# Designing a minibinder for an MgtE N-terminal domain-containing protein

The target is a magnesium transporter MgtE N-terminal domain-containing protein from Gammaproteobacteria.

Target sequence: ELTRLVNSLPAADVADTLESLPPDERHVLWALVSEEKRGQTLVEASETVWDSLISGMSDKELLDALRTLDIDDQIYLGQYLPRNLMGRLLTYMAPADRDRVREVIRYGKHTVGAMMDFEIITIRPEV

Starting binder sequence: PSVPELAAEQVREVRRSRRAARGLGRSGRDAVRRRRRRTLAAFGRELSRRLRARFGDSEEAILLTIYILLATMAA

Predicted starting complex, target first:
Amino acid sequence: ELTRLVNSLPAADVADTLESLPPDERHVLWALVSEEKRGQTLVEASETVWDSLISGMSDKELLDALRTLDIDDQIYLGQYLPRNLMGRLLTYMAPADRDRVREVIRYGKHTVGAMMDFEIITIRPEV
Amino acid sequence: PSVPELAAEQVREVRRSRRAARGLGRSGRDAVRRRRRRTLAAFGRELSRRLRARFGDSEEAILLTIYILLATMAA
């Protein structure tokens, strides 16, 4: 069956298939991708495909997909996310991983301004 | 050219692209994949157009398009 075929392929092949589809048909394939494969598929996709898929995802769906990724991929994709989502990703991480991400942000060449706002949001008490 | 002929050529392009990407880092693999994506997009558009013309604008036509593309990638 088609769902089984989709999920039997490497995430890179699924991403390339998303690229091959007309934009208006991509959501049909995306709906067949298992939750555990969606994160890696986003990593492998081009920014154009990635952006179109993310615009149709809820924050919860996006966070669920991204938190299955290893830390390096989360950091990479996090650069392109709204600031509040990166803060929420940190809350799902083990403390050691969280500390590593904060150090990479501090010393990396990524957008420091966006990451500083992220740190402020993460530190503030929740209501 | 027929849908089977287009698919066969796309299978050859995918295989060629995979050989070119072997041994490259992420940046190099991304560059190879970007180049391949132009031919894949053209193939996907033409395949979608032909299947919609034959079977109508239907979910079945879309699913068949997806199946053929996935099979091309799996080859």
């Amino acid at each position: 069956e088609l769902t089984r075929l989709v999920n039997s392929l490497p995430a890179a092949d699924v991403a390339d298939t998303l690229e091959s589809l007309p934009p208006d048909e991509r959501h049909v394939l995306w709906a067949l991708v298992s939750e555990e494969k969606r994160g890696q598929t986003l990593v492998e996709a081009s920014e154009t495909v990635w952006d179109s898929l993310i615009s149709g995802m809820s924050d919860k769906e996006l966070l669920d997909a991204l938190r299955t990724l290893d830390i390096d991929d989360q950091i990479y994709l996090g650069q392109y996310l709204p600031r509040n989502l990166m803060g929420r990703l940190l809350t799902y991480m083990a403390p050691a991983d969280r500390d590593r991400v904060r150090e990479v942000i501090r010393y990396g060449k990524h957008t420091v301004g966006a990451m500083m706002d992220f740190e402020i949001i993460t530190i503030r008490p929740e209501v | 050219p027929s849908v089977p002929e287009l698919a066969a050529e796309q299978v050859r392009e995918v295989r060629r692209s995979r050989r070119a990407a072997r041994g490259l880092g992420r940046s190099g693999r991304d560059a190879v994949r970007r180049r391949r994506r132009r031919t894949l997009a053209a193939f996907g558009r033409e395949l979608s157009r032909r299947l919609r013309a034959r079977f109508g604008d239907s979910e079945e036509a879309i699913l068949l398009t997806i199946y053929i593309l996935l099979a091309t990638m799996a080859a």

All structures and binding changes here are computed predictions, not experimental observations.

## Mutant 1

Problem: The reference, meaning the best design so far, is initially the starting binder. Would substituting L to I at position 40 and L to M at 69 weaken predicted binding?

Solution: No, binding is predicted to be comparable. On binder helix 2, I40 only grazes target D16 and S20, where leucine packs. On helix 3, M69 preserves packing against target T17 and L21. Both substitutions are conservative, and neither is kept.

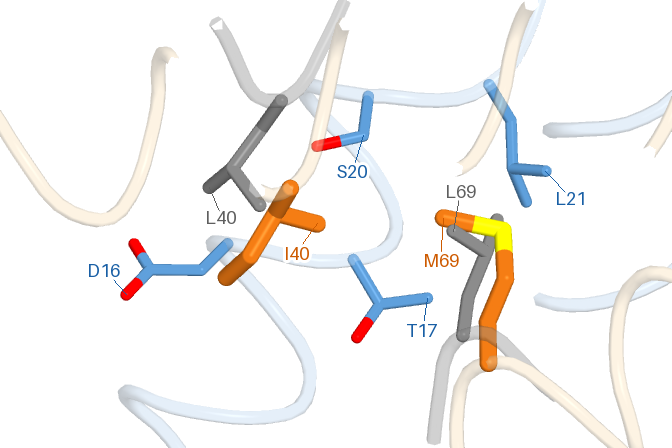
L to I at 40 and L to M at 69, old side chains gray and new orange, with target D16, T17, S20 and L21 in blue. Throughout, dashed lines are the polar contacts of just the one model drawn; the text counts only contacts that most of the models share.

## Mutant 2

Problem: Do S to T at position 58 and I to V at 66 compromise target recognition?

Solution: No, predicted recognition improves, and this becomes the reference. Binder loop position 58 has no lasting target contact either way. On helix 3, V66 retains target L21 and L29 but releases L2 and V28. A smaller side chain may fit this hydrophobic patch more comfortably, though neither substitution is tested alone.

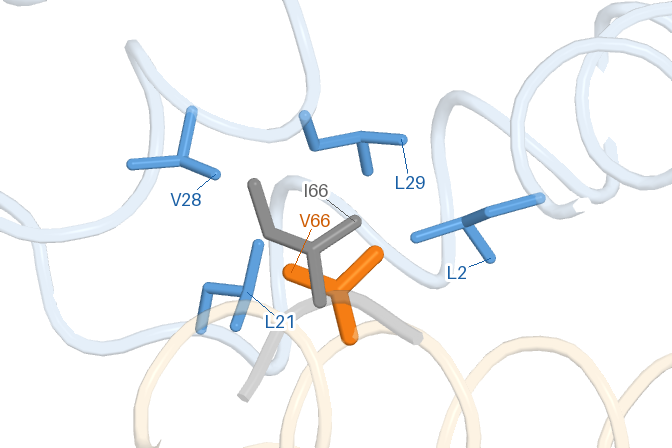
I to V at 66, with target L2, L21, V28 and L29.

## Mutant 3

Problem: Do R to Y at position 26, R to M at 45 and M to E at 73 make a better or worse binder?

Solution: A worse binder, by prediction. On binder helix 2, position 26 stays off the target and M45 packs against target P22. On helix 3, E73 replaces methionine's packing on target D13 and D16 with a nearby negative charge, making repulsion a likely cause.

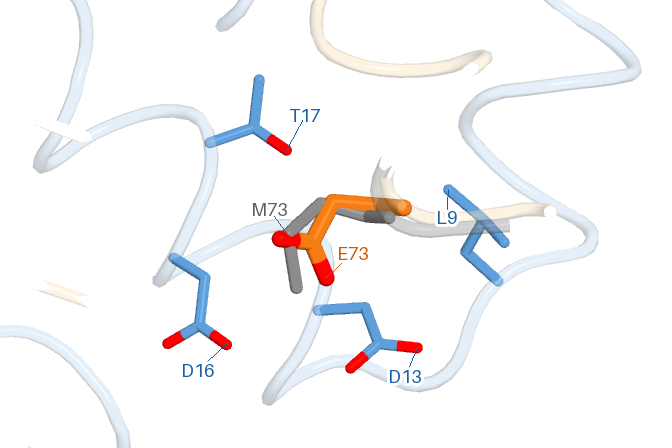
M to E at 73, with target L9, D13, D16 and T17.

## Mutant 4

Problem: Should V to I at position 3, A to P at 42 and I to P at 62 be considered a downgrade?

Solution: No, a predicted upgrade, and all three enter the reference. Binder positions 3 (helix 1) and 42 (helix 2) make no stable target contact. P62, on helix 3, keeps target E25 but releases V28. Binder A41 gains packing on target S20, and binder T65 and V66 on target E25, while binder R37 loses two polar contacts. The rigid prolines may reposition the helices, but individual contributions are unresolved.

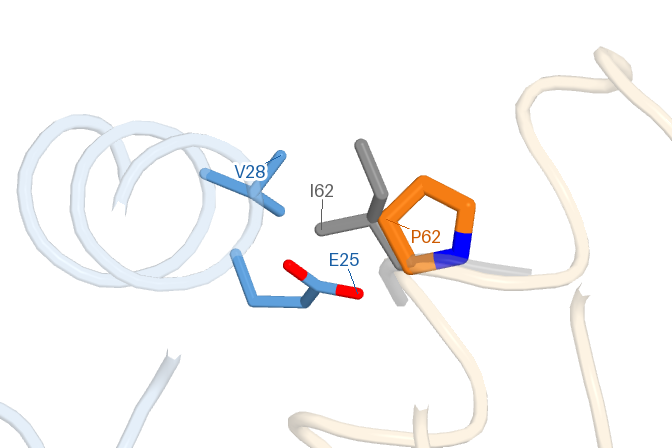
I to P at 62, with target E25 and V28.

## Mutant 5

Problem: Would a mutant with E to Q at position 59 and M to F at 73 bind less well than the reference?

Solution: Yes, it is expected to bind less well. On binder helix 3, Q59 just brushes target V28, while F73 extends from target D13 to L9 and D16. Binder A41, T65 and V66 lose their newly gained packing, suggesting that the rigid ring may shift the fit.

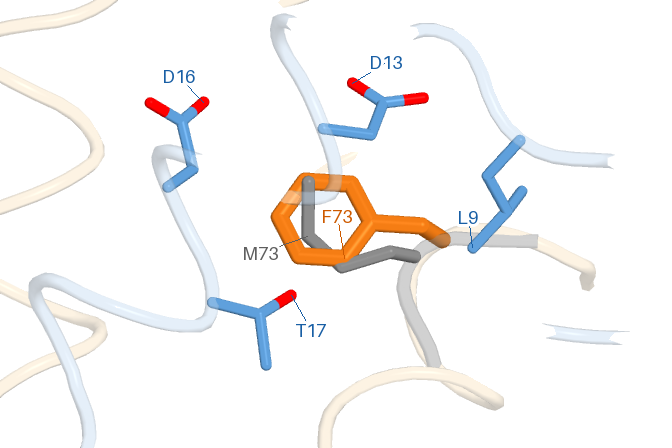
M to F at 73, with target L9, D13, D16 and T17.

## Mutant 6

Problem: Do G to L at position 44 and M to F at 73 compromise recognition?

Solution: Yes, predicted recognition is severely compromised. No reliable bound arrangement emerges, so new contacts cannot be assigned. Binder G44, on helix 2, lies close to target S20 and P22, and leucine may not fit where glycine has only a hydrogen.

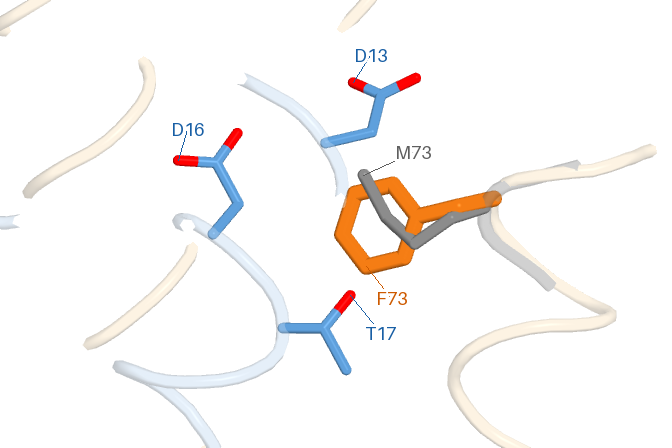
M to F at 73, with target D13, D16 and T17.

## Mutant 7

Problem: Do D to R at position 30, G to L at 44 and M to F at 73 make a better or worse binder?

Solution: A far worse binder, by prediction, again without a trustworthy placement. Binder D30, on helix 2, has no steady target contact, and arginine there fails to rescue the other two substitutions. Since F73 permits docking in mutant 5, crowding by L44 is the stronger suspect.

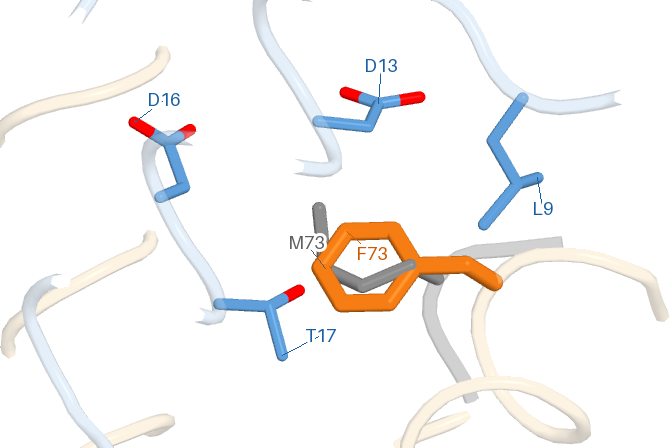
M to F at 73, with target L9, D13, D16 and T17.

## Mutant 8

Problem: Is the mutant with R to E at position 54 and M to F at 73 a downgrade?

Solution: Yes, a predicted downgrade. Binder position 54, on helix 2, stays off the target, although glutamate makes the binder less positive opposite an acidic surface. F73 packs against target D13, D16 and T17, while binder A41 again loses target S20. The ring's extra contacts apparently do not ensure a better fit.

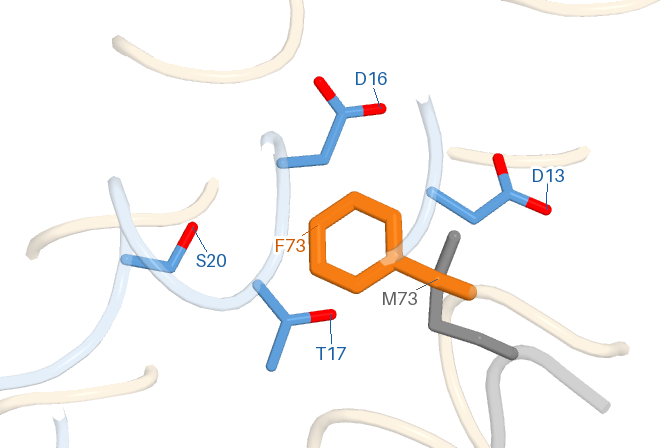
M to F at 73, with target D13, D16, T17 and S20.

## Mutant 9

Problem: Would R to N at position 33, V to T at 66 and L to M at 70 weaken binding?

Solution: Yes, predicted binding is much weaker. On binder helix 2, short, neutral N33 loses all of arginine's contacts, including salt bridges to target D16 and E44. T66 brings a hydroxyl to a hydrophobic patch and keeps only target L29. M70 retains leucine's contacts and adds target L2, so the first two substitutions look more costly.

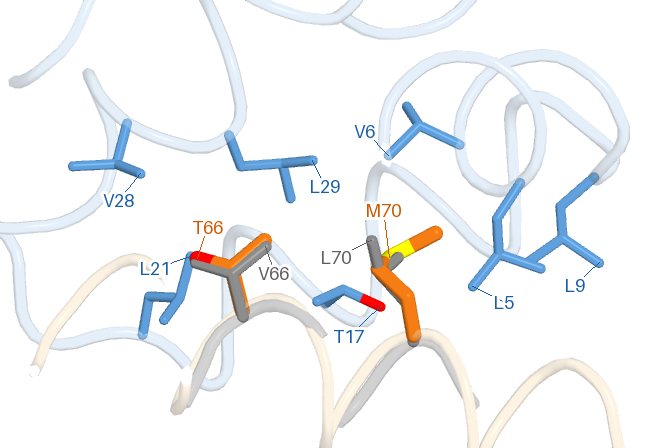
V to T at 66 and L to M at 70, with target L5, V6, L9, T17, L21, V28 and L29.

## Mutant 10

Problem: Do R to N at position 52, L to Q at 69 and L to M at 70 compromise recognition?

Solution: No, predicted recognition is essentially unaffected, and the reference stands. N52, on binder helix 2, forfeits salt bridges to target D24 and E25. Q69 loses target T17 but keeps L21 and hydrogen-bonds to S20, while M70 again adds target L2. These gains, plus a bridge from binder R37 to target E19, may offset the losses.

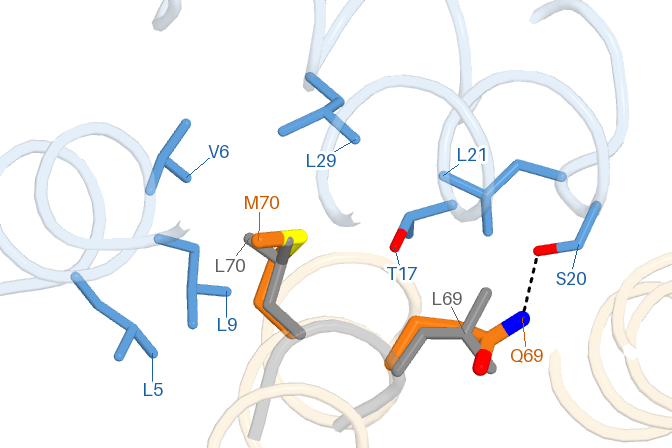
L to Q at 69 and L to M at 70, with target L5, V6, L9, T17, S20, L21 and L29.

## Mutant 11

Problem: Do D to R at position 30, R to L at 36 and A to Q at 71 make a better or worse binder?

Solution: A better binder, by prediction, and the new reference. Unlike aspartate, binder R30 reaches target E44, packing against it and hydrogen-bonding to its backbone and that of V43. On helix 3, the longer Q71 packs on target L5, which alanine only skims. On helix 2, L36 gives up a salt bridge to target D16, but R37 gains one to target E19. Together, the gains apparently outweigh the losses.

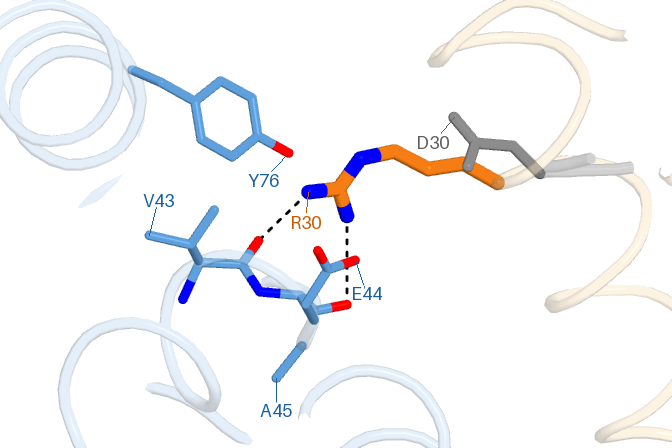
D to R at 30, with target V43, E44 and A45.

## Mutant 12

Problem: Should L to F at position 51 and L to A at 69 be considered a downgrade?

Solution: Yes, a predicted downgrade. Binder position 51, on helix 2, has no persistent target contact with either residue. A69 scarcely reaches target T17 and L21, and binder R30 and Q71 also lose packing. Given the tolerance of methionine and glutamine at 69, alanine is probably too short.

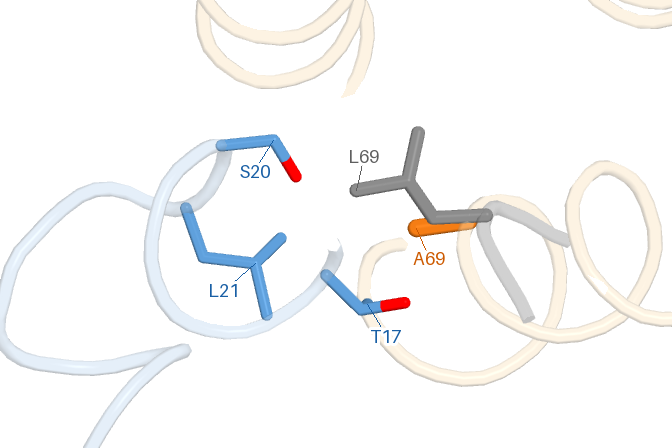
L to A at 69, with target T17, S20 and L21.

## Mutant 13

Problem: Would a mutant with P to E at position 4, P to L at 62 and M to F at 73 bind less well?

Solution: Yes, weaker binding is predicted. Binder position 4, on helix 1, remains off the target. L62 adds target V28, and F73 adds target L9 and D16. However, binder R30 loosens from target E44 and binder A41 leaves target S20, suggesting that added bulk disturbs contacts elsewhere.

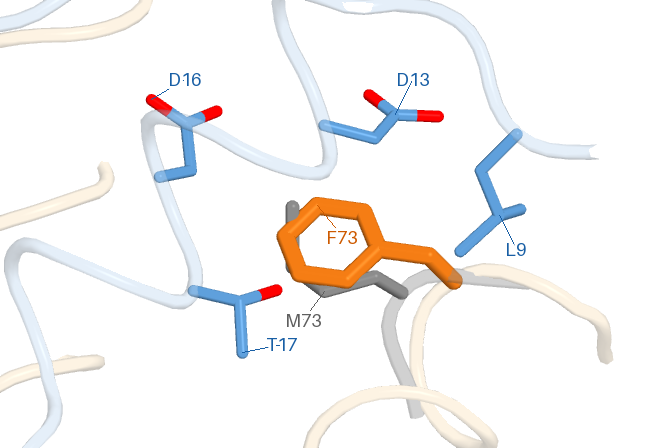
M to F at 73, with target L9, D13, D16 and T17.

## Mutant 14

Problem: Do R to E at position 33, R to K at 52 and Y to V at 67 compromise recognition?

Solution: Yes, predicted recognition suffers. Binder E33 replaces salt bridges to target D16 and E44 with a like charge beside D16. K52 bridges target D24 but not E25, and the smaller V67, on helix 3, keeps target L2 but loses L5. All three may contribute.

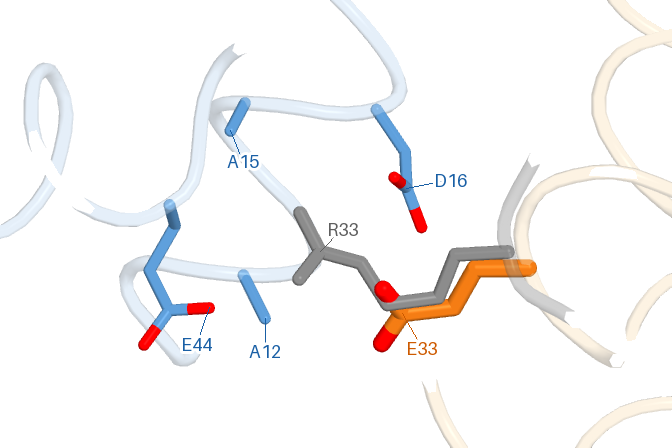
R to E at 33, with target A12, A15, D16 and E44.

## Mutant 15

Problem: Do R to Y at position 18, L to F at 40 and Y to V at 67 make a better or worse binder?

Solution: A much worse binder, by prediction. On binder helix 1, uncharged Y18 trades a salt bridge to target D13 for a hydrogen bond. Bulky F40 keeps target S20 but loses D16, and V67 again loses target L5. Binder R30 also releases target E44. With losses on all three helices, no single cause stands out.

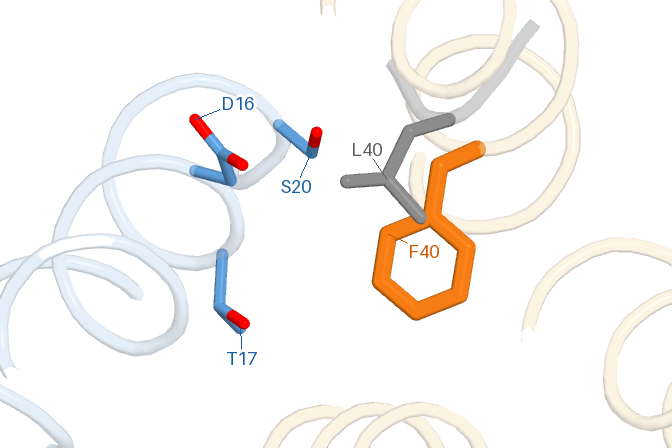
L to F at 40, with target D16, T17 and S20.

## Mutant 16

Problem: Is the mutant with L to M at position 40 and S to L at 48 a downgrade?

Solution: Yes, a predicted downgrade. On binder helix 2, M40 loses target D16, while L48 packs on target P22 and E25 but cannot make serine's hydrogen bond to E25. Binder R52 loses its bridge to target D24. A small polar residue at 48 may suit this acidic spot better.

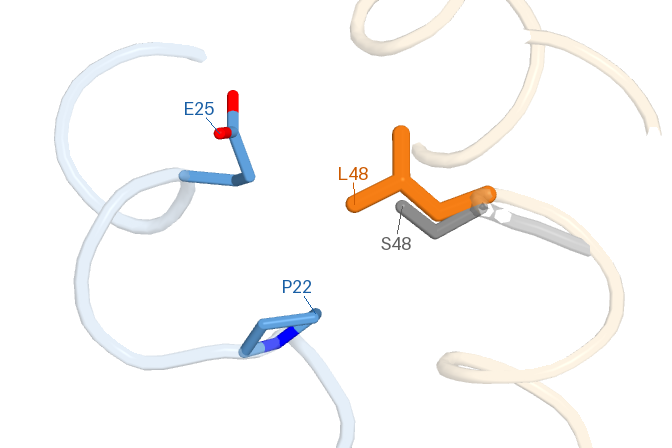
S to L at 48, with target P22 and E25 and the old binder overlaid on the new pose.

## Mutant 17

Problem: Would R to E at position 33 and Y to F at 67 weaken binding?

Solution: Yes, predicted binding is far weaker. Binder F67 preserves packing on target L2 and L5, whereas E33 again places negative charge beside target D16. Binder R26 loses its salt bridge to target D73, and binder R30 loses both backbone hydrogen bonds. The charge reversal is the likelier cause.

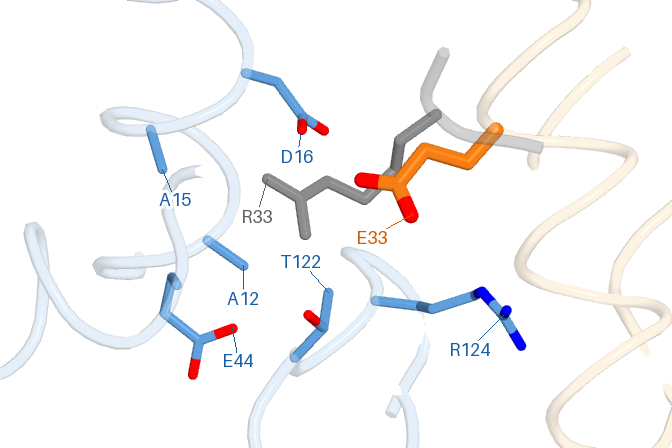
R to E at 33, with target A12, A15, D16 and E44.

## Mutant 18

Problem: Do R to K at position 18, R to L at 30 and R to V at 37 compromise recognition?

Solution: No, predicted recognition is about the same, so the reference stays. Binder K18 preserves the salt bridge to target D13. L30 loses target V43 and E44, and V37 packs on target D16 and E19 without arginine's salt bridges. Binder L40 and A41 lose packing too. New packing by binder L69, M73 and A74 may compensate, though the contacts do not fully explain the tie.

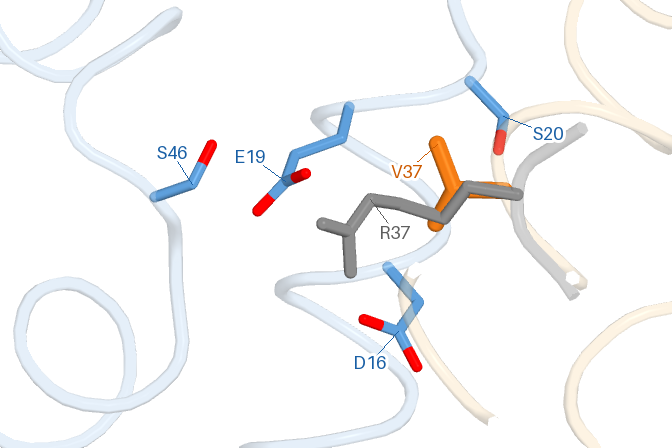
R to V at 37, with target D16, E19, S20 and S46.

## What the target wants

The best design is mutant 11, which also carries the substitutions of mutants 2 and 4. It is predicted to bind far better than the starting binder, with a confidently modelled interface.

Final binder sequence: PSIPELAAEQVREVRRSRRAARGLGRSGRRAVRRRLRRTLAPFGRELSRRLRARFGDTEEAPLLTVYILLQTMAA

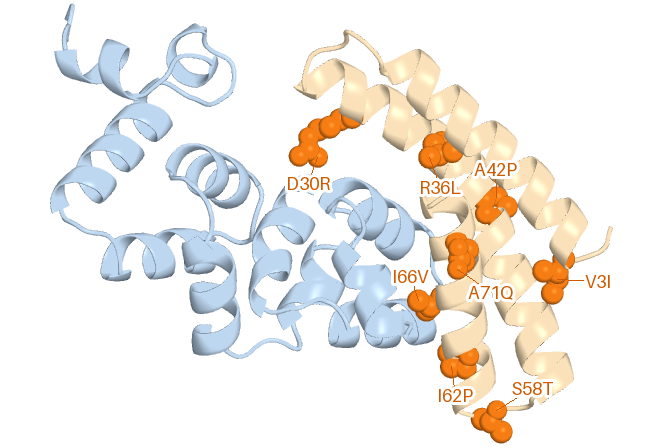
The final complex, target pale blue and binder pale orange, with side chains that differ from the start as orange spheres.

The predictions favor positive charge facing the target's acidic residues, especially binder R33 against target D16 and E44, and arginine or lysine at 18 against target D13. Arginines at 30, 37 and 52 add contacts but appear more replaceable.

On binder helix 3, they favor hydrophobic packing against target L2, L5, V6, L9, T17, L21, V28 and L29. The best design supplies this through compact V66, aromatic Y67 and leucines at 63, 69 and 70, flanked by P62, Q71 and flexible M73. On helix 2, the predictions favor leucine or isoleucine at 40, glycine at 44 and serine at 48.

Because substitutions come in groups, the warnings are inferences: avoid acidic residues at binder positions 33 and 73, bulk at 44, phenylalanine at 73, and much shorter side chains at 67 and 69.